# Interface mutations in a nanobody against an Armatimonadota STAS domain-containing protein

The target is a STAS domain-containing protein from Armatimonadota.

Target sequence: MYLLSLHEDRSLIEASLGGRVTADEVSVLLDEIDEIVDQFESQGFSLLIDHSLAKTMDQHARAQLADLKDACLSRGAMKIVTVVASDEEVARNVNERFHWAMEGREQYVLDSSRIEWPATKVARTSLAA

Starting nanobody, numbered sequentially along the chain: QVQLVESGGGSVQAGGSLRLSCAASGRPLSRLINAWFRQAPGKERENVAVIFLDSGLTYYAESVKGRFTISRDNAKNTVYLQMNSLKPEDTAVYYCAAGDIDGFGADVEYYFQYWGQGTQVTVSS

Backbone model:
Amino acid sequence: MYLLSLHEDRSLIEASLGGRVTADEVSVLLDEIDEIVDQFESQGFSLLIDHSLAKTMDQHARAQLADLKDACLSRGAMKIVTVVASDEEVARNVNERFHWAMEGREQYVLDSSRIEWPATKVARTSLAA
Amino acid sequence: QVQLVESGGGSVQAGGSLRLSCAASGRPLSRLINAWFRQAPGKERENVAVIFLDSGLTYYAESVKGRFTISRDNAKNTVYLQMNSLKPEDTAVYYCAAGDIDGFGADVEYYFQYWGQGTQVTVSS
């Protein structure tokens, strides 16, 4: 299962994944994110993916999640932060996504509370209704 | 507990080459991620190159791709930065860095817990 939240003041899309995470779920998540990204009209955005509480995530789900990250990066994601459950997962993800991690476009953490999100033009504008 | 000592810095004319060395003590670099950073006067420190030890993956900043090469000698516990086709904009203090991947990063720098004191590289036109 997943929960999707939009934080318009920071142009931040937050996705929390829990329980048994499947490739189909991640594919549906990508479709929803694509619709939200269209609303940014080619402005930058950031993505927070928290699967630290997921019980299982098989190889197909992990591959689909990598595809999701690639799609978001191509669509203007300035920073993708992924919250994982352990240091071993941090190291594994940094290895698998090495160039993005070293470029600072992807970041793998145990706790998102200290993340500084990039500013965007939309972040300077209040959108009423 | 890792100590890093850089060497090989100096002055060179544009188009020249230098090789920086970073000798480590305390722990094998083969179990750590290793990097070179640099800081030019008046600028923020920036990542130049990274080597991820067990996999051998490398990363280079766009400004140095094709000119710089990071490598490691496990027997000497030493990381190198071969710098070719040097330009005046490469002038900076170069830092060797190493660390465990531990999940606290707000930026790529937070992957590196151990830092050398730096070695000056000056490229004149």

All structures and binding effects here are model predictions, and experiments might show otherwise.

## Candidate 1

The binder's leucine 57 is mutated to lysine, isoleucine 101 to valine and aspartate 102 to serine. Computed binding goes up, and this candidate becomes the template.

In CDR2, Lys57 keeps leucine's contacts with target Asn95 and Phe98 and adds a hydrogen bond to the Asn95 backbone. In CDR3, Val101 reaches target Val94 as well as Val90 and Ala91. Binder Ser102 lies near target Asp87, where removing a negative charge may ease repulsion. The binder's Gly103 backbone now hydrogen-bonds to that aspartate, and its Phe104 meets target Leu110. The mutations' separate contributions are unknown.

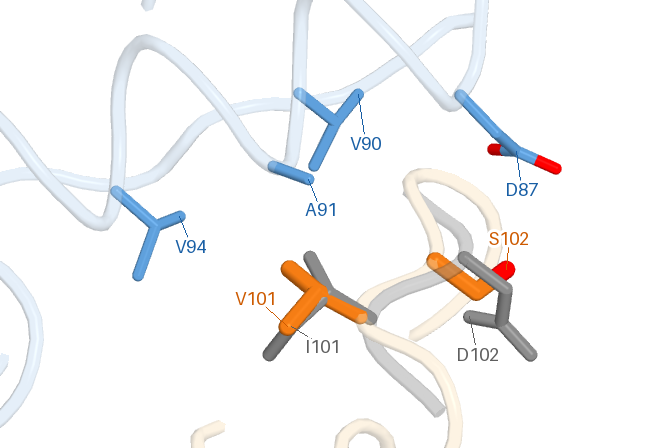
Isoleucine 101 to valine and aspartate 102 to serine (old side chains gray, new orange), with target Asp87, Val90, Ala91 and Val94 (blue). Each close-up shows one of several predicted models, with close polar atoms joined by dashes; the discussion ignores those that don't recur across predictions.

## Candidate 2

Binder isoleucine 33 changes to methionine and tyrosine 59 to leucine. Predicted affinity decreases sharply, so the template stays.

In the template, Ile33 rests against target Met102, while Tyr59 spans target Phe98, His99, Met102 and Glu103. Leucine may cover this helical surface less well than a broad ring, but the candidate has no reliable pose in which to check this.

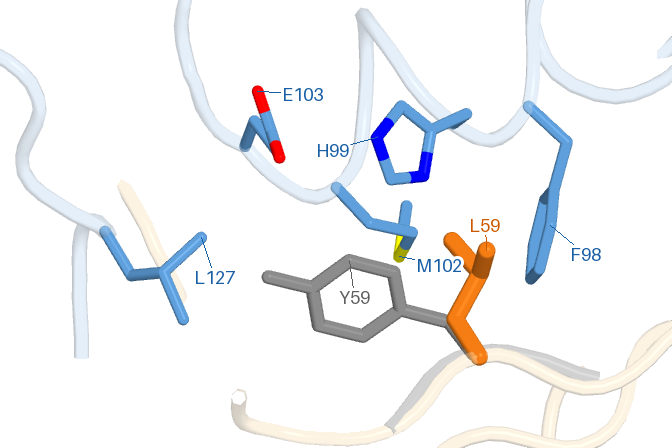
Tyrosine 59 to leucine, overlaid on the template pose, with target Phe98, His99, Met102 and Glu103.

## Candidate 3

The binder mutations are phenylalanine 52 to tyrosine, valine 101 to tyrosine and valine 108 to proline. Their predicted effect is strongly negative, and none is kept.

The template's Phe52 contacts target Val94, Asn95 and Phe98, and its Val108 contacts target Met102. The new binding geometry is uncertain. Tyrosine could be too bulky for the nonpolar patch under binder Val101, and proline could distort CDR3.

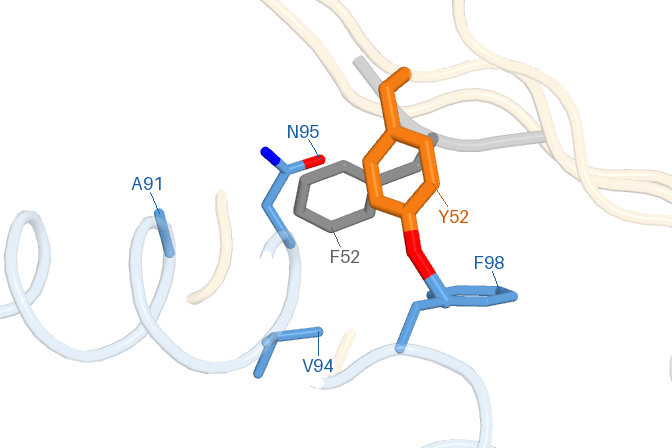
Phenylalanine 52 to tyrosine, with target Ala91, Val94, Asn95 and Phe98.

## Candidate 4

Mutating binder phenylalanine 52 to glycine and leucine 53 to proline increases predicted affinity, giving a new template.

Gly52 only grazes target Phe98, Pro53 makes no consistent contact, and binder Ser55 loses its hydrogen bond to target Asn95. In exchange, binder Ile33 reaches target Phe98 and binder Asn47 hydrogen-bonds to the target Met102 backbone. Removing the ring and reshaping CDR2 may let neighboring residues settle against the helix.

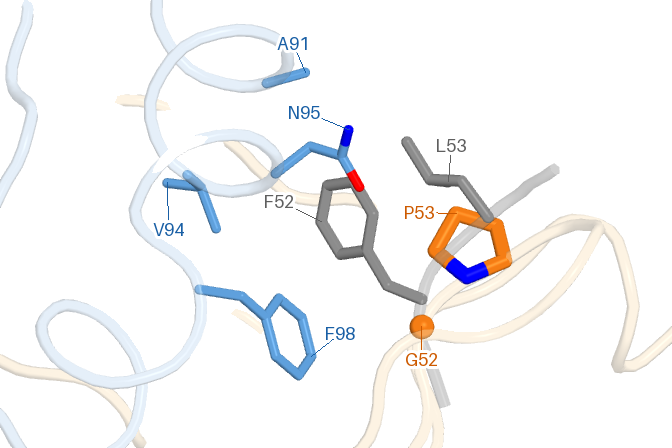
Phenylalanine 52 to glycine and leucine 53 to proline, with target Ala91, Val94, Asn95 and Phe98.

## Candidate 5

Binder glycine 103 changes to serine and phenylalanine 104 to alanine. Computed binding goes down steeply, and the template is retained.

The template's Gly103 backbone hydrogen-bonds to target Asp87 and the target Leu110 backbone, whereas Ser103 merely lies against Leu110. Bonds from binder Asn47 to target Met102 and binder Ala106 to target Gln107 also disappear. Binder residue 104 makes little contact in either form, so lost glycine flexibility is a plausible, though unisolated, cause.

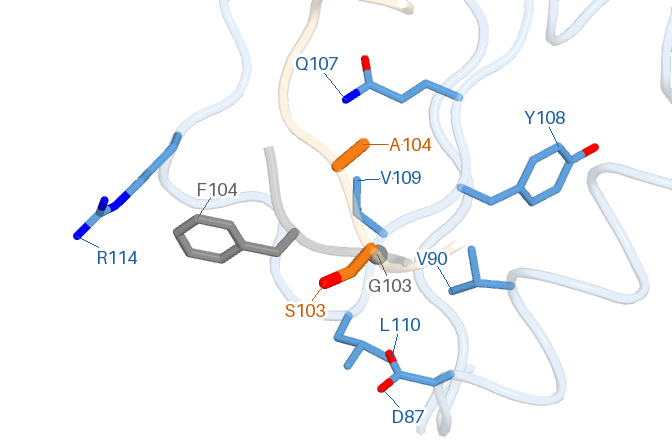
Glycine 103 to serine and phenylalanine 104 to alanine, with target Asp87, Tyr108, Val109 and Leu110.

## Candidate 6

With binder tyrosine 59 mutated to valine and serine 102 to tryptophan, the predicted effect is strongly negative. Both mutations are dropped.

The binder cannot be placed with confidence. Valine probably lacks tyrosine's reach across the target helix, and tryptophan may crowd target Asp87, Val90 and Tyr108, which serine only brushes.

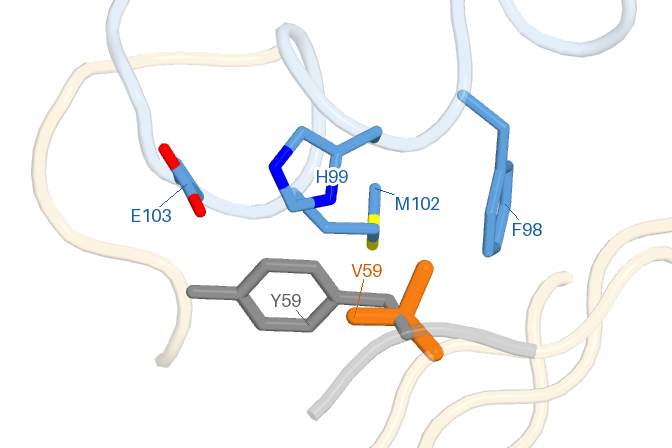
Tyrosine 59 to valine, with target Phe98, His99, Met102 and Glu103.

## Candidate 7

This candidate changes binder tyrosine 59 to threonine, phenylalanine 104 to proline and tyrosine 111 to leucine. Predicted affinity decreases greatly, leaving the template in place.

Both tyrosines contact target Met102 in the template, and aromatic rings generally pair well with methionine. Their removal may explain the loss, although no dependable complex emerges.

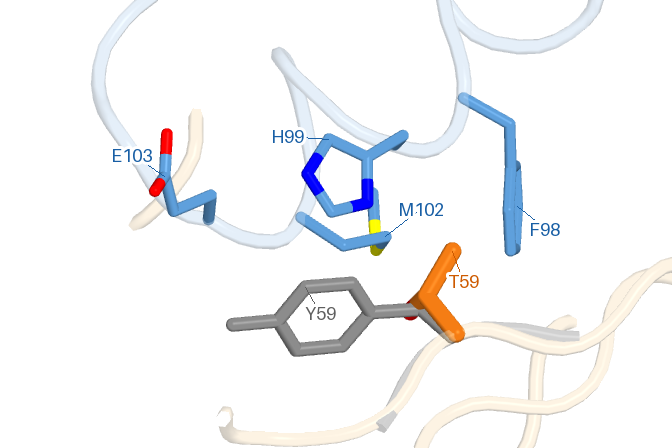
Tyrosine 59 to threonine, overlaid on the template pose, with target Phe98, His99, Met102 and Glu103.

## Candidate 8

Binder phenylalanine 104 is mutated to histidine and alanine 106 to leucine. Computed binding goes far down, and neither is adopted.

The template's Phe104 skims target Arg114, while its Ala106 backbone hydrogen-bonds to target Gln107. A bulky leucine might obstruct that close approach, but the candidate's placement is too uncertain to tell.

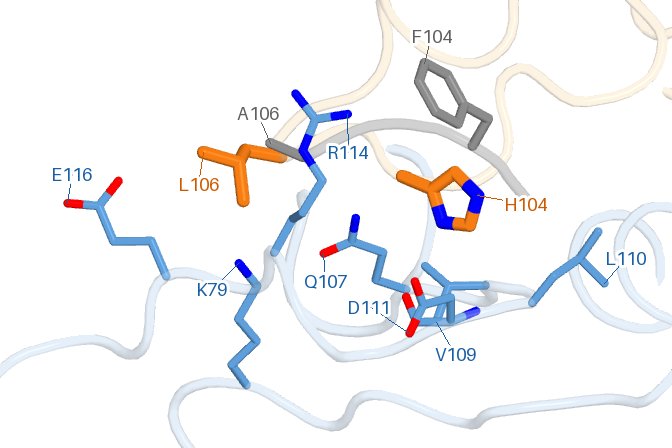
Phenylalanine 104 to histidine and alanine 106 to leucine, with target Gln107, Val109, Leu110 and Arg114.

## Candidate 9

Changing binder proline 53 to glycine, alanine 106 to asparagine and valine 108 to glycine has a large negative predicted effect. The template stands.

Glycine removes the Val108 side chain that meets target Met102, and the added glycines may loosen both binder loops. Without a trustworthy pose, these explanations remain tentative.

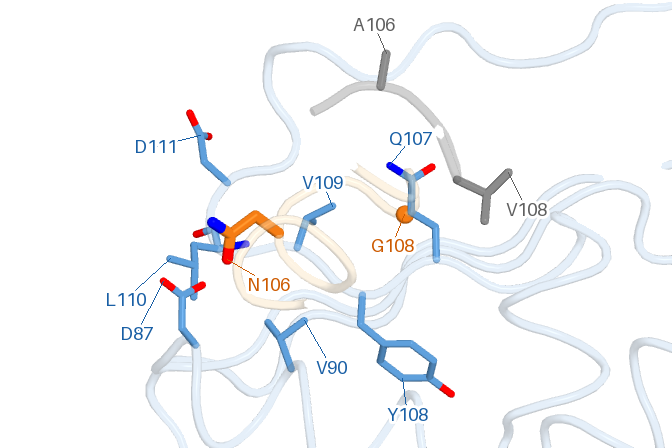
Alanine 106 to asparagine and valine 108 to glycine, overlaid on the template pose, with target Gln107, Tyr108, Val109 and Leu110.

## Candidate 10

Binder glycine 52 changes to threonine and tyrosine 111 to leucine. Predicted affinity decreases sharply, and the candidate is set aside.

Its binding mode is unresolved. A branched threonine may not fit the CDR2 shape that glycine allows, and leucine may not reproduce tyrosine's contact with target Met102. Candidate 7 shares this leucine, but neither tests it alone.

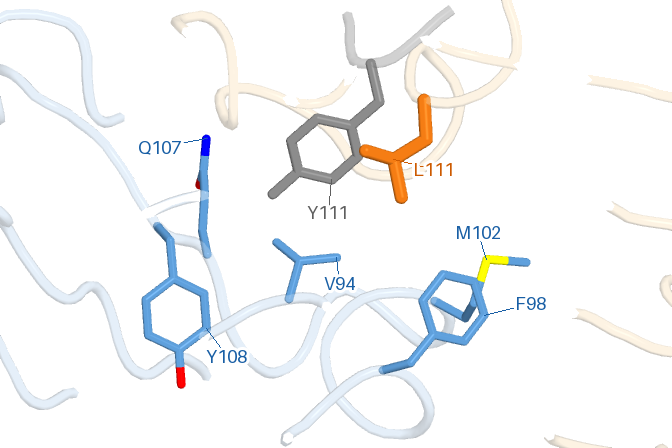
Tyrosine 111 to leucine, with target Val94, Phe98 and Met102.

## Candidate 11

The binder's lysine 57 is mutated to threonine and aspartate 107 to tyrosine. Computed binding goes down by a wide margin, so the template is unchanged.

Thr57, probably too short, loses lysine's hydrogen bond to the target Asn95 backbone and most contact with target Phe98. Binder Tyr107 finds no stable partner. The binder shifts, losing the bonds from its Gly103 to target Asp87 and Leu110 and from its Asn47 to target Met102.

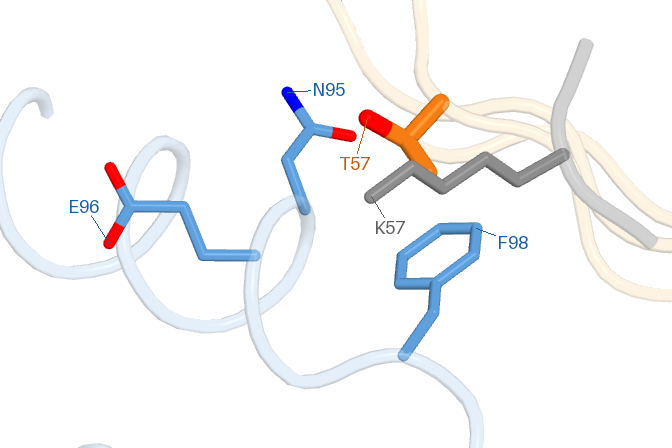
Lysine 57 to threonine, with target Asn95, Glu96 and Phe98.

## Candidate 12

Binder alanine 106 changes to glycine and aspartate 107 to isoleucine. The predicted effect is strongly positive, and this candidate becomes the template.

Whereas aspartate only grazes target Gln107, binder Ile107 lies against target Met102 and hydrogen-bonds to it, backbone to backbone. The binder repositions, with its Pro53 backbone bonding to target Asn95 and its Gly103 replacing its Ala106 in bonding to target Gln107. These gains apparently outweigh the contacts lost at binder Ile33 and Asn47. Glycine may let the loop turn while isoleucine gives methionine a nonpolar partner, although their effects cannot be separated.

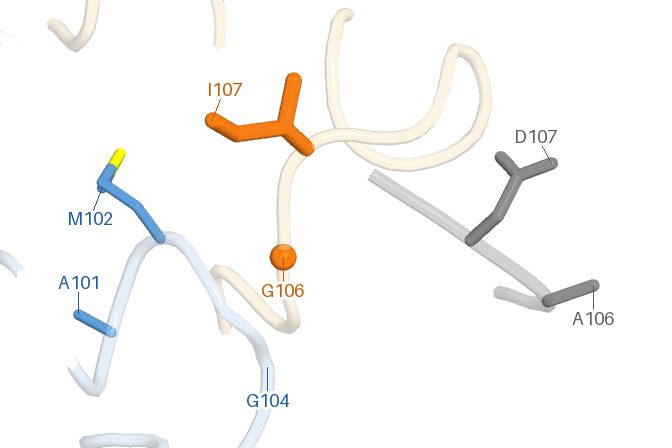
Alanine 106 to glycine and aspartate 107 to isoleucine, with the earlier binder overlaid on the new pose beside target Ala101, Met102 and Gly104.

## Candidate 13

Mutating binder aspartate 54 to glycine, phenylalanine 104 to leucine and glutamine 113 to aspartate decreases predicted affinity. The template is kept.

Its Phe104 now sits against target Met102, which leucine hardly reaches. This weaker packing may outweigh a new backbone bond between binder Gly106 and target Ala101. Binder residue 54 loses only marginal contacts, and residue 113 has no persistent contact in either form.

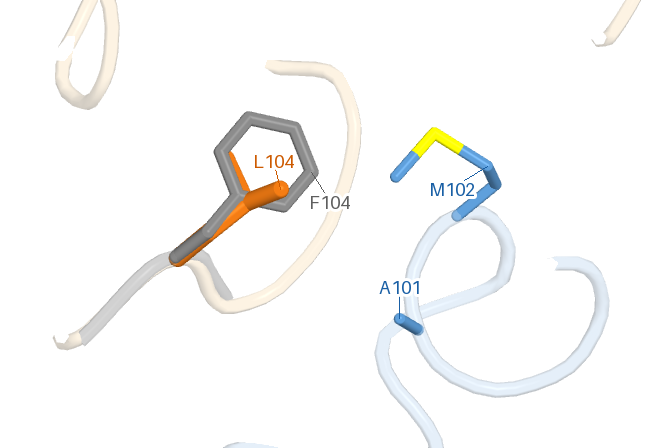
Phenylalanine 104 to leucine, with target Ala101 and Met102.

## Candidate 14

The binder mutations are proline 53 to threonine, valine 101 to leucine and glycine 103 to phenylalanine. Computed binding goes down steeply, and none is carried forward.

In the template, Pro53 engages target Ala91 and Asn95, Val101 meets target Val90 and Val94, and the Gly103 backbone bonds to target Gln107 and Tyr108. Added bulk in CDR3 could disrupt this fit, but no reliable structure confirms it.

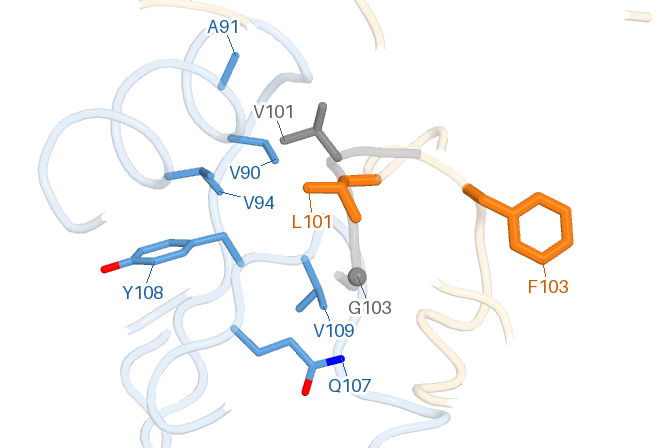
Valine 101 to leucine and glycine 103 to phenylalanine, overlaid on the template pose, with target Val90, Val94, Gln107 and Tyr108.

## Candidate 15

Binder threonine 58 changes to phenylalanine and tyrosine 59 to tryptophan. The predicted effect is strongly negative, and the template remains.

Trp59 keeps tyrosine's hydrogen bond to target Glu103 and covers more of the helix, while binder residue 58 stays peripheral. However, the binder moves, losing backbone bonds from its Pro53 to target Asn95 and its Gly103 to target Gln107. The extra packing apparently does not compensate.

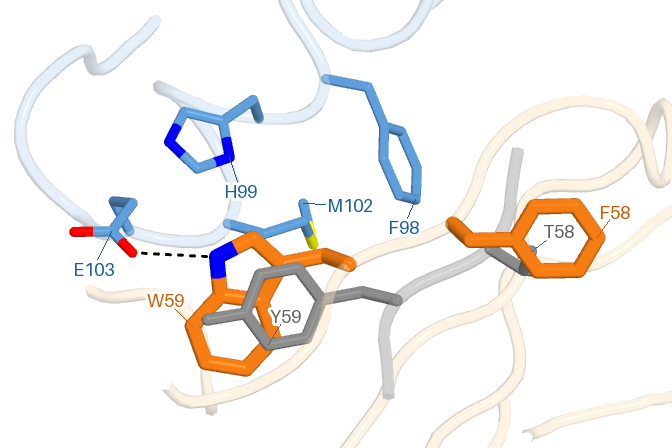
Threonine 58 to phenylalanine and tyrosine 59 to tryptophan, with target Phe98, His99, Met102 and Glu103.

## Final design

Candidate 12 is the best overall, with a confidently modelled interface and predicted affinity far above that of the starting nanobody. It carries Gly52, Pro53, Lys57, Val101, Ser102, Gly106 and Ile107, accumulated from candidates 1, 4 and 12.

Final sequence: QVQLVESGGGSVQAGGSLRLSCAASGRPLSRLINAWFRQAPGKERENVAVIGPDSGKTYYAESVKGRFTISRDNAKNTVYLQMNSLKPEDTAVYYCAAGDVSGFGGIVEYYFQYWGQGTQVTVSS

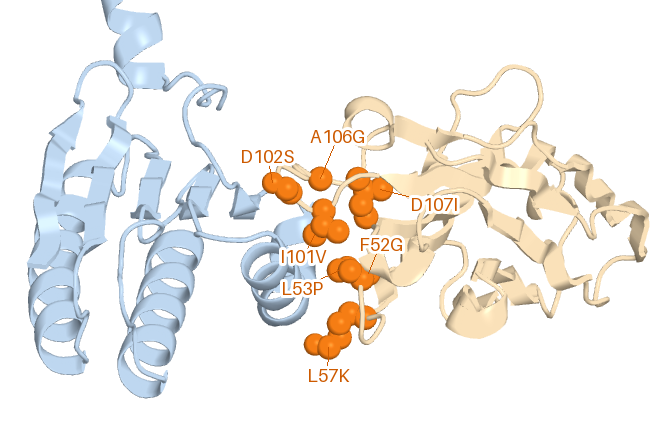
The final complex, with the target pale blue, the binder pale orange and side chains that differ from the start as orange spheres.

## What the target wants from a binder

The predictions favor nonpolar and aromatic side chains around target Met102, supplied by binder Val50, Tyr59, Phe104 and Ile107, with Tyr59 also hydrogen-bonding to target Glu103. A compact binder Val101 suits target Val90 and Val94, and a long donor such as Lys57 can lie along target Phe98 while reaching the target Asn95 backbone.

They also favor backbone hydrogen bonds, from binder Pro53 to target Asn95, binder Gly103 to target Gln107 and Tyr108, and binder Ile107 to target Met102. Glycines at binder positions 52, 103 and 106 probably permit the necessary loop shapes.

Because every candidate combines mutations, single-position rules remain inferences. With that caveat, the predictions disfavor replacing binder Tyr59, shortening Lys57, placing larger residues at positions 103 or 106, removing side chains around target Met102, and gaining packing at the expense of backbone hydrogen bonds.